The target was an ArnR1-like winged helix-turn-helix domain-containing protein: MDKQKVIIYQGRTSPFSPTCIEIMDYFLSYPDLYHTAMTVSLYLEKSSDSVKNCMNLLLKNSYLTKKLDSGHVYFITKENMEFWATDFKNHILNQHEIEKAKFS

The starting binder was a nanobody, numbered here sequentially along its chain: QVQLVESGGGLVQAGGSLRLSCAASGRIFSIVAIGWFRQAPGKERDIVAAITLRRGVTYYADSVKGRFTISRDNAKNTVYLQMNSLKPEDTAVYYCNAFKRDSGGRPVPYSWGQGTQVTVSS

In silico complex, binder last:
Amino acid sequence: MDKQKVIIYQGRTSPFSPTCIEIMDYFLSYPDLYHTAMTVSLYLEKSSDSVKNCMNLLLKNSYLTKKLDSGHVYFITKENMEFWATDFKNHILNQHEIEKAKFS
Amino acid sequence: QVQLVESGGGLVQAGGSLRLSCAASGRIFSIVAIGWFRQAPGKERDIVAAITLRRGVTYYADSVKGRFTISRDNAKNTVYLQMNSLKPEDTAVYYCNAFKRDSGGRPVPYSWGQGTQVTVSS
Repeated sequence: MDKQKVIIYQGRTSPFSPTCIEIMDYFLSYPDLYHTAMTVSLYLEKSSDSVKNCMNLLLKNSYLTKKLDSGHVYFITKENMEFWATDFKNHILNQHEIEKAKFS
Repeated sequence: QVQLVESGGGLVQAGGSLRLSCAASGRIFSIVAIGWFRQAPGKERDIVAAITLRRGVTYYADSVKGRFTISRDNAKNTVYLQMNSLKPEDTAVYYCNAFKRDSGGRPVPYSWGQGTQVTVSS
């Protein structure tokens, strides 16, 4: 299976939306802390729906990890960071290739 | 230094409505959000809804979304929880809480009201 990490969405949210990127920046800035959708929502001043949708996308793509006990607690691992760094770099390069094609 | 006074709890039939009020006083400039938590007998205290004081952005637990509305009146330093379509599983003591930022900037529960009982009969 090639390109399983290439994110394909059906015209809804992307794990590289501005809100998702802001959430990842927050987790990367505090990699030793546990967070919930509530604390992220209140810190970033983003609605609960926006934050929950993004955190679910980030979880599904292995950019965040969820603690299995109560409280719906999320954290970021070294592996999560590596997956994010790779896929975000590829996302940026893909946007650059799209822009280049417009001018060729 | 932040005092919170809840009111509006009571007994109501399933499908009914209640409005809770949380009046804040004292050093409210240090508070970043006000929220409602609830605790049923034998259960942990869980978030219900919260609102940020700067921009008025709202957070809702999944279990109450679409039924409960949190709002605030800036002139009165009061936060409201409008609870509609109440179910027996909403029965709990409801606590108002003020959030402060910890040393890392994370909003954490800081100051609690005394709680108000909400009982929903089937």

The site took in the target's Y26, M38, T39, S41, L42, Y43, S48 and K52 in helices, and Y30, D32, L33, E45, K46 and S47 in loops. Every structure and binding change we'll discuss came from a model's predictions, and none was measured. Each mutant was built on the best design so far, the parent, and compared with it.

## R101Y

We began in the binder's CDR3, where R101 lay against the target's Y43. With R101Y introduced, predicted affinity fell. The tyrosine still touched Y43, and the binder's P107 reached the target's T39, but a ring apparently could not replace arginine's charge or flexibility.

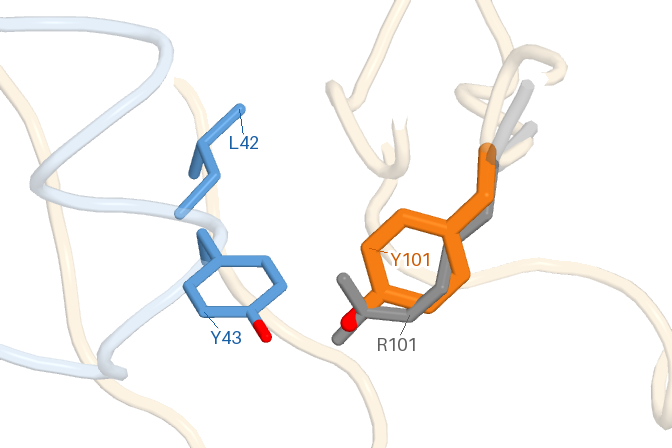
R101Y beside the target's L42 and Y43, with the old side chain gray, the new one orange and target residues blue. The close-ups each come from a single predicted structure, whose polar contacts are dashed; the discussion ignores those that don't recur across predictions.

## P107W

Next came P107W, at a CDR3 proline resting on the target's L42 and Y43. The predicted outcome was a steep decline. The model could not place this mutant reliably. Tryptophan may have been too bulky, or the loop may have needed proline's stiffness.

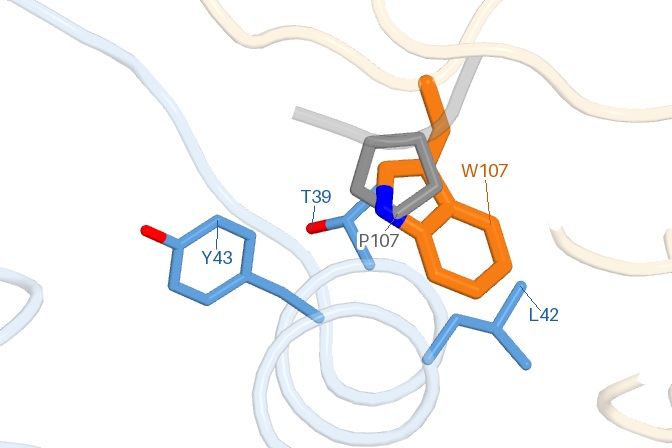
P107W laid onto the earlier pose, with the target's T39, L42 and Y43.

## L53R

L53R changed a CDR2 leucine that had no consistent contact with the target. The modelled interaction lost strength against the parent. Its binding position became uncertain, and the contacts offered no explanation.

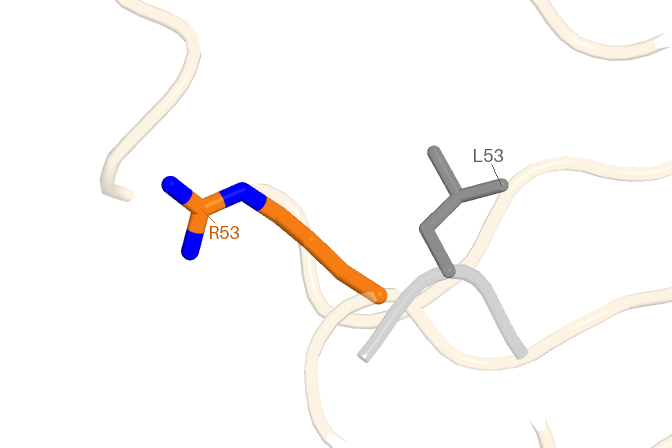
L53R, with no target residue close enough to be drawn.

## R55Y and P107I

In CDR2, R55 lay against the target's E45 and hydrogen-bonded with it, while P107 touched the target's L42 and Y43. With R55Y and P107I introduced, predicted affinity fell sharply. No dependable pose emerged. Losing either the charge near E45 or the proline could have been responsible.

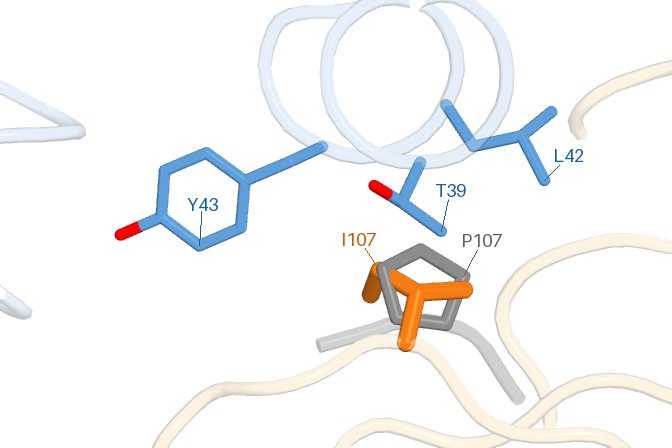
P107I with the target's T39, L42 and Y43.

## F99V and R101M

F99V and R101M both altered CDR3, where F99 covered the target's M38 and L42, and R101 met its Y43. The computed result was a large decline. The model found no convincing arrangement. Valine offers less greasy surface and methionine lacks a charge, but their effects could not be separated.

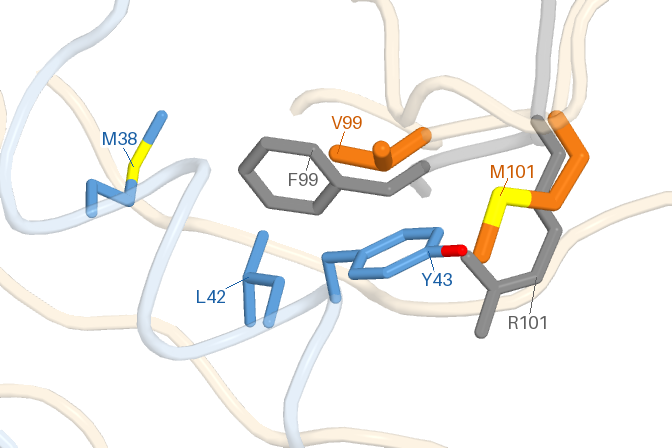
F99V and R101M with the target's M38, L42 and Y43.

## R55A and R106Y

R55A replaced the arginine beside the target's E45. R106Y replaced a CDR3 arginine that touched the target's T39 and hydrogen-bonded to its Y34 backbone. The predicted interaction was far weaker than the parent's. The pose was unresolved, perhaps because both mutations removed long, charged hydrogen-bond donors.

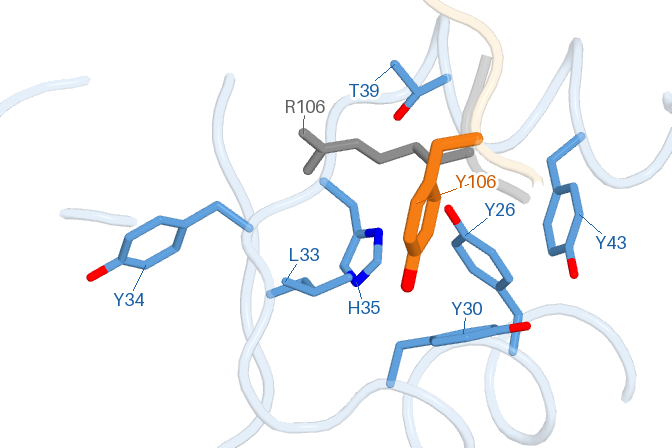
R106Y with the target's Y26, Y30, L33, Y34, H35, T39 and Y43.

## Y59P

Y59, in CDR2, spread across the target's A37, M38, S48 and K52. With Y59P introduced, modelled affinity dropped steeply. The binder could no longer be positioned with confidence. Proline removed a broad aromatic side chain and may also have distorted the strand.

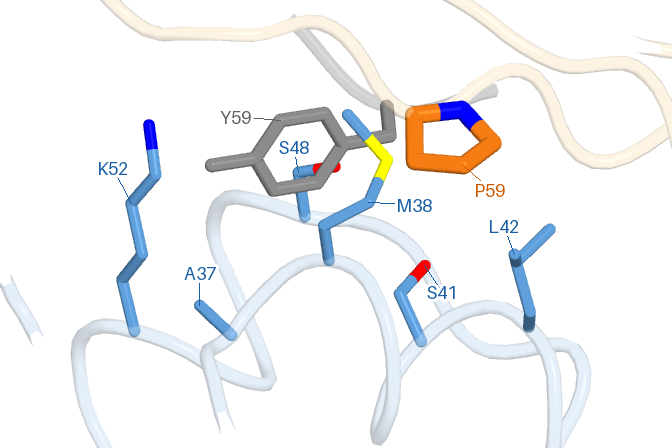
Y59P with the target's A37, M38, S41, L42, S48 and K52.

## V57W and R106M

V57W changed a CDR2 valine touching the target's E45 and K46, and R106M changed the arginine at the target's Y34 and T39. The predicted outcome was a decline. With the pose in doubt, crowding by tryptophan and the loss of arginine's hydrogen bond were both plausible causes.

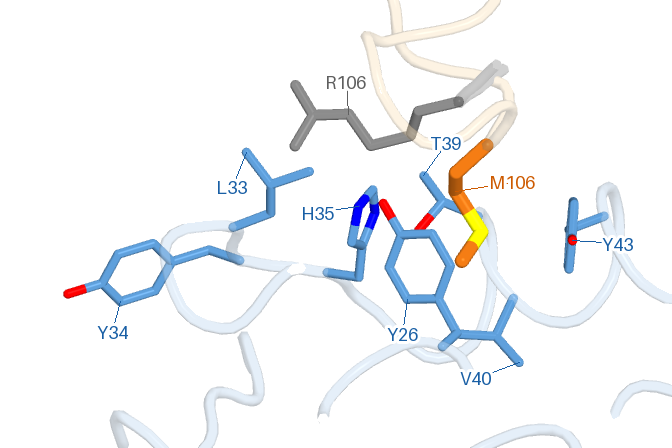
R106M with the target's Y26, L33, Y34, H35, T39, V40 and Y43.

## V32F and R55K

V32F changed a CDR1 valine with no regular target contact, and R55K changed the arginine bonded to the target's E45. The modelled interaction gained strength, and this mutant became the parent.

F32 now reached the target's L42 and E45, while K55 stayed against E45 without the earlier hydrogen bonds. The binder's R101 formed a salt bridge with E45 and its R106 met the target's Y26 and Y30, though its T52 largely let go of L42 and E45. The ring may have filled empty space while lysine preserved the charge, but this pair could not show which mattered.

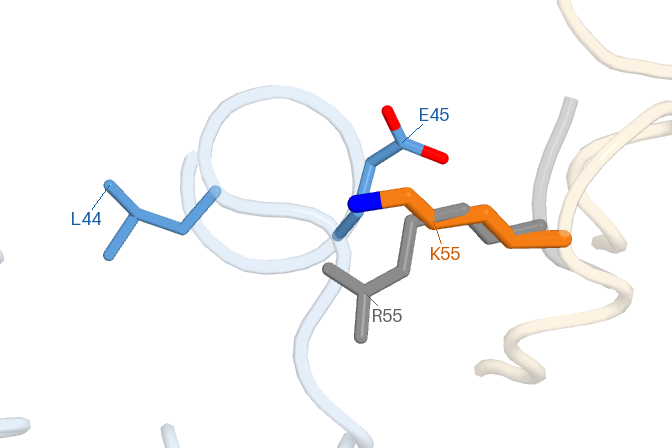
R55K with the target's L44 and E45.

## Y59F and R101I

Y59 still touched the target's A37, M38, S48 and K52. R101 now bonded to the target's E45 and Y43 backbone. With Y59F and R101I introduced, predicted affinity fell heavily. There was no trustworthy pose. Isoleucine cannot make arginine's side-chain bonds, although tyrosine's missing hydroxyl may also have counted.

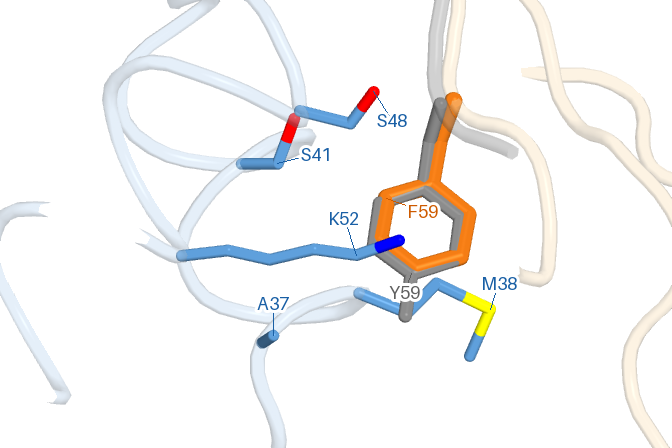
Y59F with the target's A37, M38, S41, S48 and K52.

## V57Y

V57Y changed only the valine beside the target's E45 and K46. The computed outcome was a large decline. As with the mutant carrying tryptophan here, the model could not settle on a pose, suggesting little room for a ring.

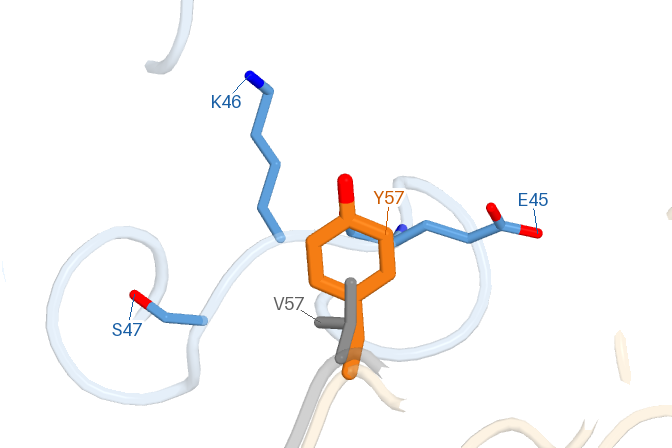
V57Y with the target's E45, K46 and S47.

## T52S

T52S removed a methyl group from a CDR2 threonine that by now only grazed the target's L42 and E45. The predicted interaction grew stronger, and this mutant became the parent.

The pose shifted, with S52 touching both residues and hydrogen-bonding to E45. The binder's K55 gained a backbone hydrogen bond to E45, and its F32 moved from E45 to the target's Y43. Against that, the binder's T58 lost a backbone bond to the target's S48, and its K65 came near the target's like-charged K52. The smaller side chain probably let the hydroxyl approach E45 more easily.

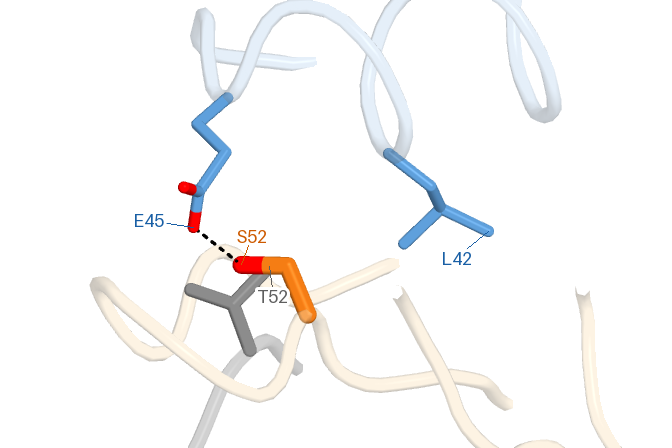
T52S with the target's L42 and E45.

## G105S and R106Y

In this parent's CDR3, the G105 backbone hydrogen-bonded to the target's Y30 and Y43. R106 lay along the target's Y30 and L33 and formed a salt bridge with its D32. With G105S and R106Y introduced, predicted affinity fell.

In a shifted pose, S105 bonded to the target's Y34 backbone and touched its H35, Y106 found no lasting partner, and the binder's F99 left L42. The new contacts apparently did not repay those lost.

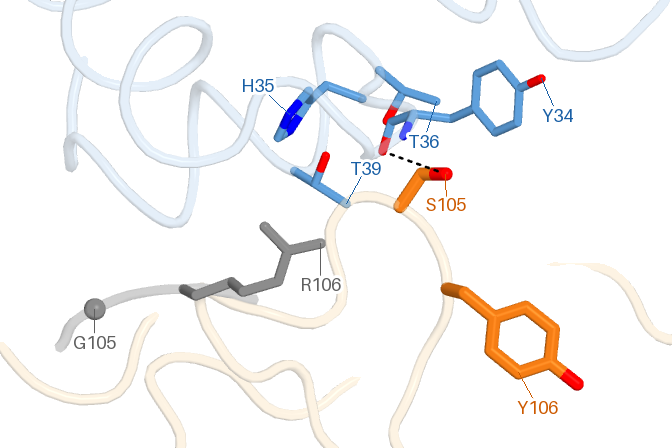
G105S and R106Y with the target's Y34, H35, T36 and T39, the old binder laid onto the new pose.

## G104S and Y110I

G104S and Y110I changed CDR3 residues that only brushed the target's Y30 and T39, respectively. The modelled outcome was a steep decline. S104 gained contact and a backbone hydrogen bond with Y30, but I110 made no stable contact, and the binder's S52 lost its hold on the target's E45. Either mutation may have reshaped the loop and disturbed the wider fit.

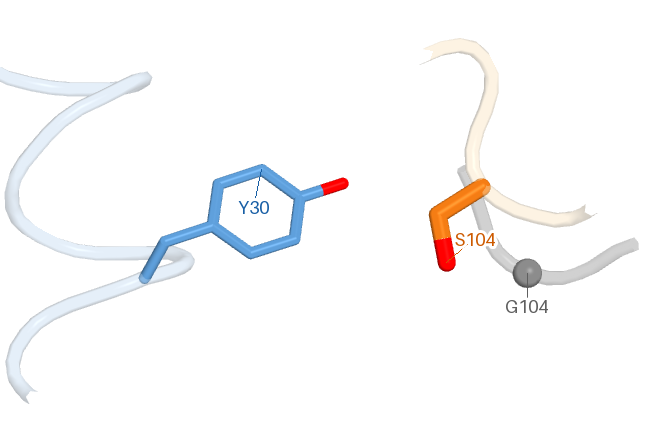
G104S with the target's Y30.

## F32V

F32V restored the original CDR1 valine in place of the ring lying on the target's L42 and Y43. The predicted interaction lost a great deal of strength. The pose became unreliable. This isolated F32's value in this parent, probably as cover for a hydrophobic patch that valine was too short to reach.

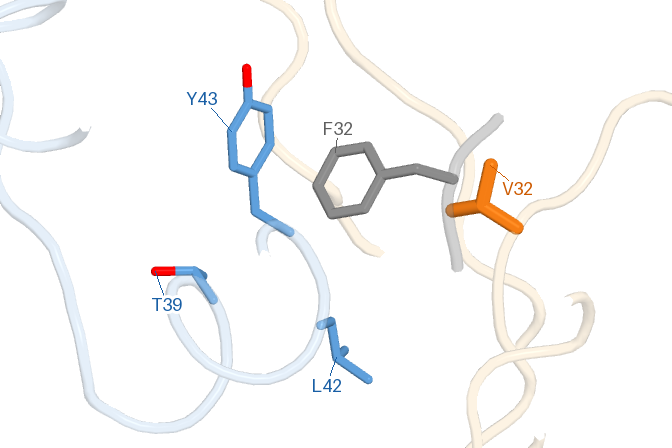
F32V with the target's T39, L42 and Y43.

## R101V

R101 was once again resting on the target's Y43. With R101V introduced, computed affinity fell sharply. Valine touched the target's Y30 and Y43, but the pose moved, the binder's G105 lost its hydrogen bonds to them, and its F99 left the target's L42. Arginine may have helped hold CDR3 in register, which would fit the declines in every mutant that replaced it.

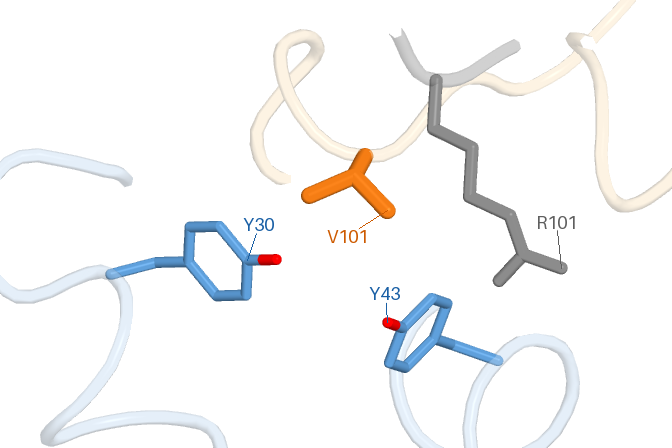
R101V with the target's Y30 and Y43, the old binder laid onto the new pose.

## S52N and G105R

S52N altered the serine touching the target's L42 and bonded to its E45. G105R altered the glycine bonded to the target's Y30 and Y43. The predicted result was a large decline. No clear pose was found. Both mutations added bulk at close contacts, so either might have caused crowding.

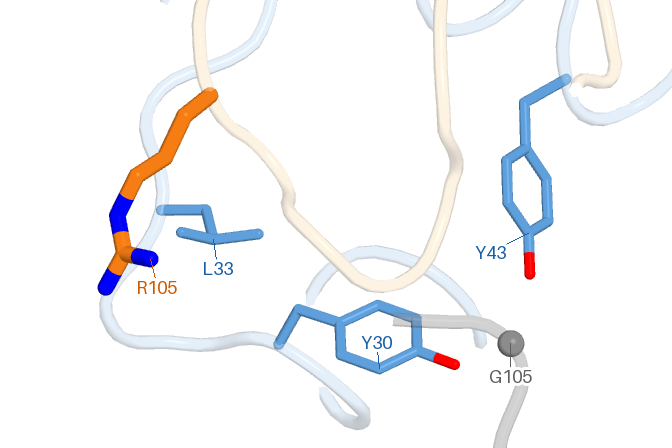
G105R laid onto the earlier pose, with the target's Y30, L33 and Y43.

## K55Q

K55Q replaced the CDR2 lysine that touched the target's E45 and bonded to it through the backbone. The modelled interaction was much weaker than the parent's. Glutamine kept both contacts, yet the binder's R106 lost its salt bridge to the target's D32, and its G105 lost the bond to Y43. A positive charge near E45 probably mattered, though the local contacts did not explain these distant changes.

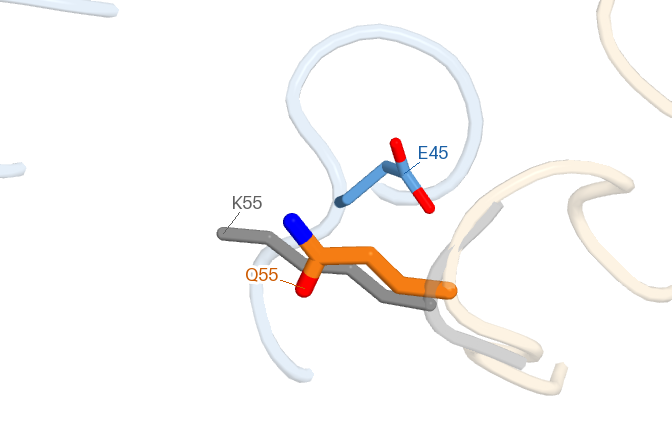
K55Q with the target's E45.

## What this target wanted

The best design carried V32F, T52S and R55K, and was predicted to bind far better than the start, with a confidently modelled interface: QVQLVESGGGLVQAGGSLRLSCAASGRIFSIFAIGWFRQAPGKERDIVAAISLRKGVTYYADSVKGRFTISRDNAKNTVYLQMNSLKPEDTAVYYCNAFKRDSGGRPVPYSWGQGTQVTVSS

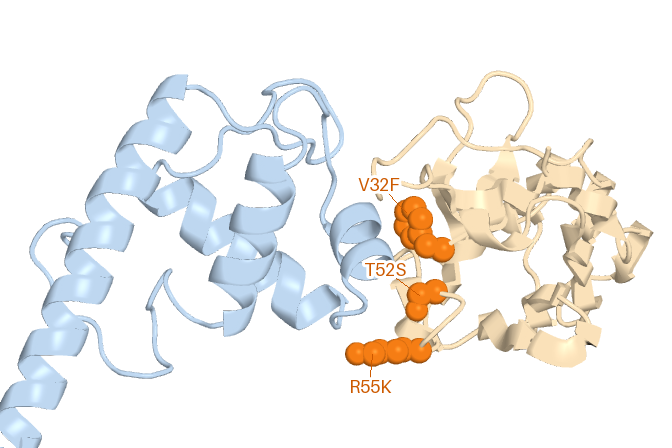
The final complex, target pale blue and binder pale orange, with side chains that differ from the start as orange spheres.

The predictions favored hydrophobic cover for the target's M38, L42 and Y43. The binder's F32, F99 and Y59 supplied rings, supported by A33, I47 and A50. Around the target's E45, they favored a small hydroxyl at binder position 52, a positive charge at 55 and a compact side chain at 57.

In CDR3, they favored keeping arginine at 101 against the target's Y43, glycine at 105 bonding to its Y30 and Y43, arginine at 106 pairing with its D32, and proline at 107 among its Y26, Y30, L33 and Y43. Support for G105, R106, F99 and the hydroxyl of Y59 was less direct, since those changed only in paired mutations.

The changes to avoid, by these predictions, were neutralizing binder positions 55 or 101, shrinking F32, putting large rings at 57 or 107, and introducing proline at 59 or arginine at 53. A new local contact was no guarantee of better predicted binding when contacts elsewhere slipped.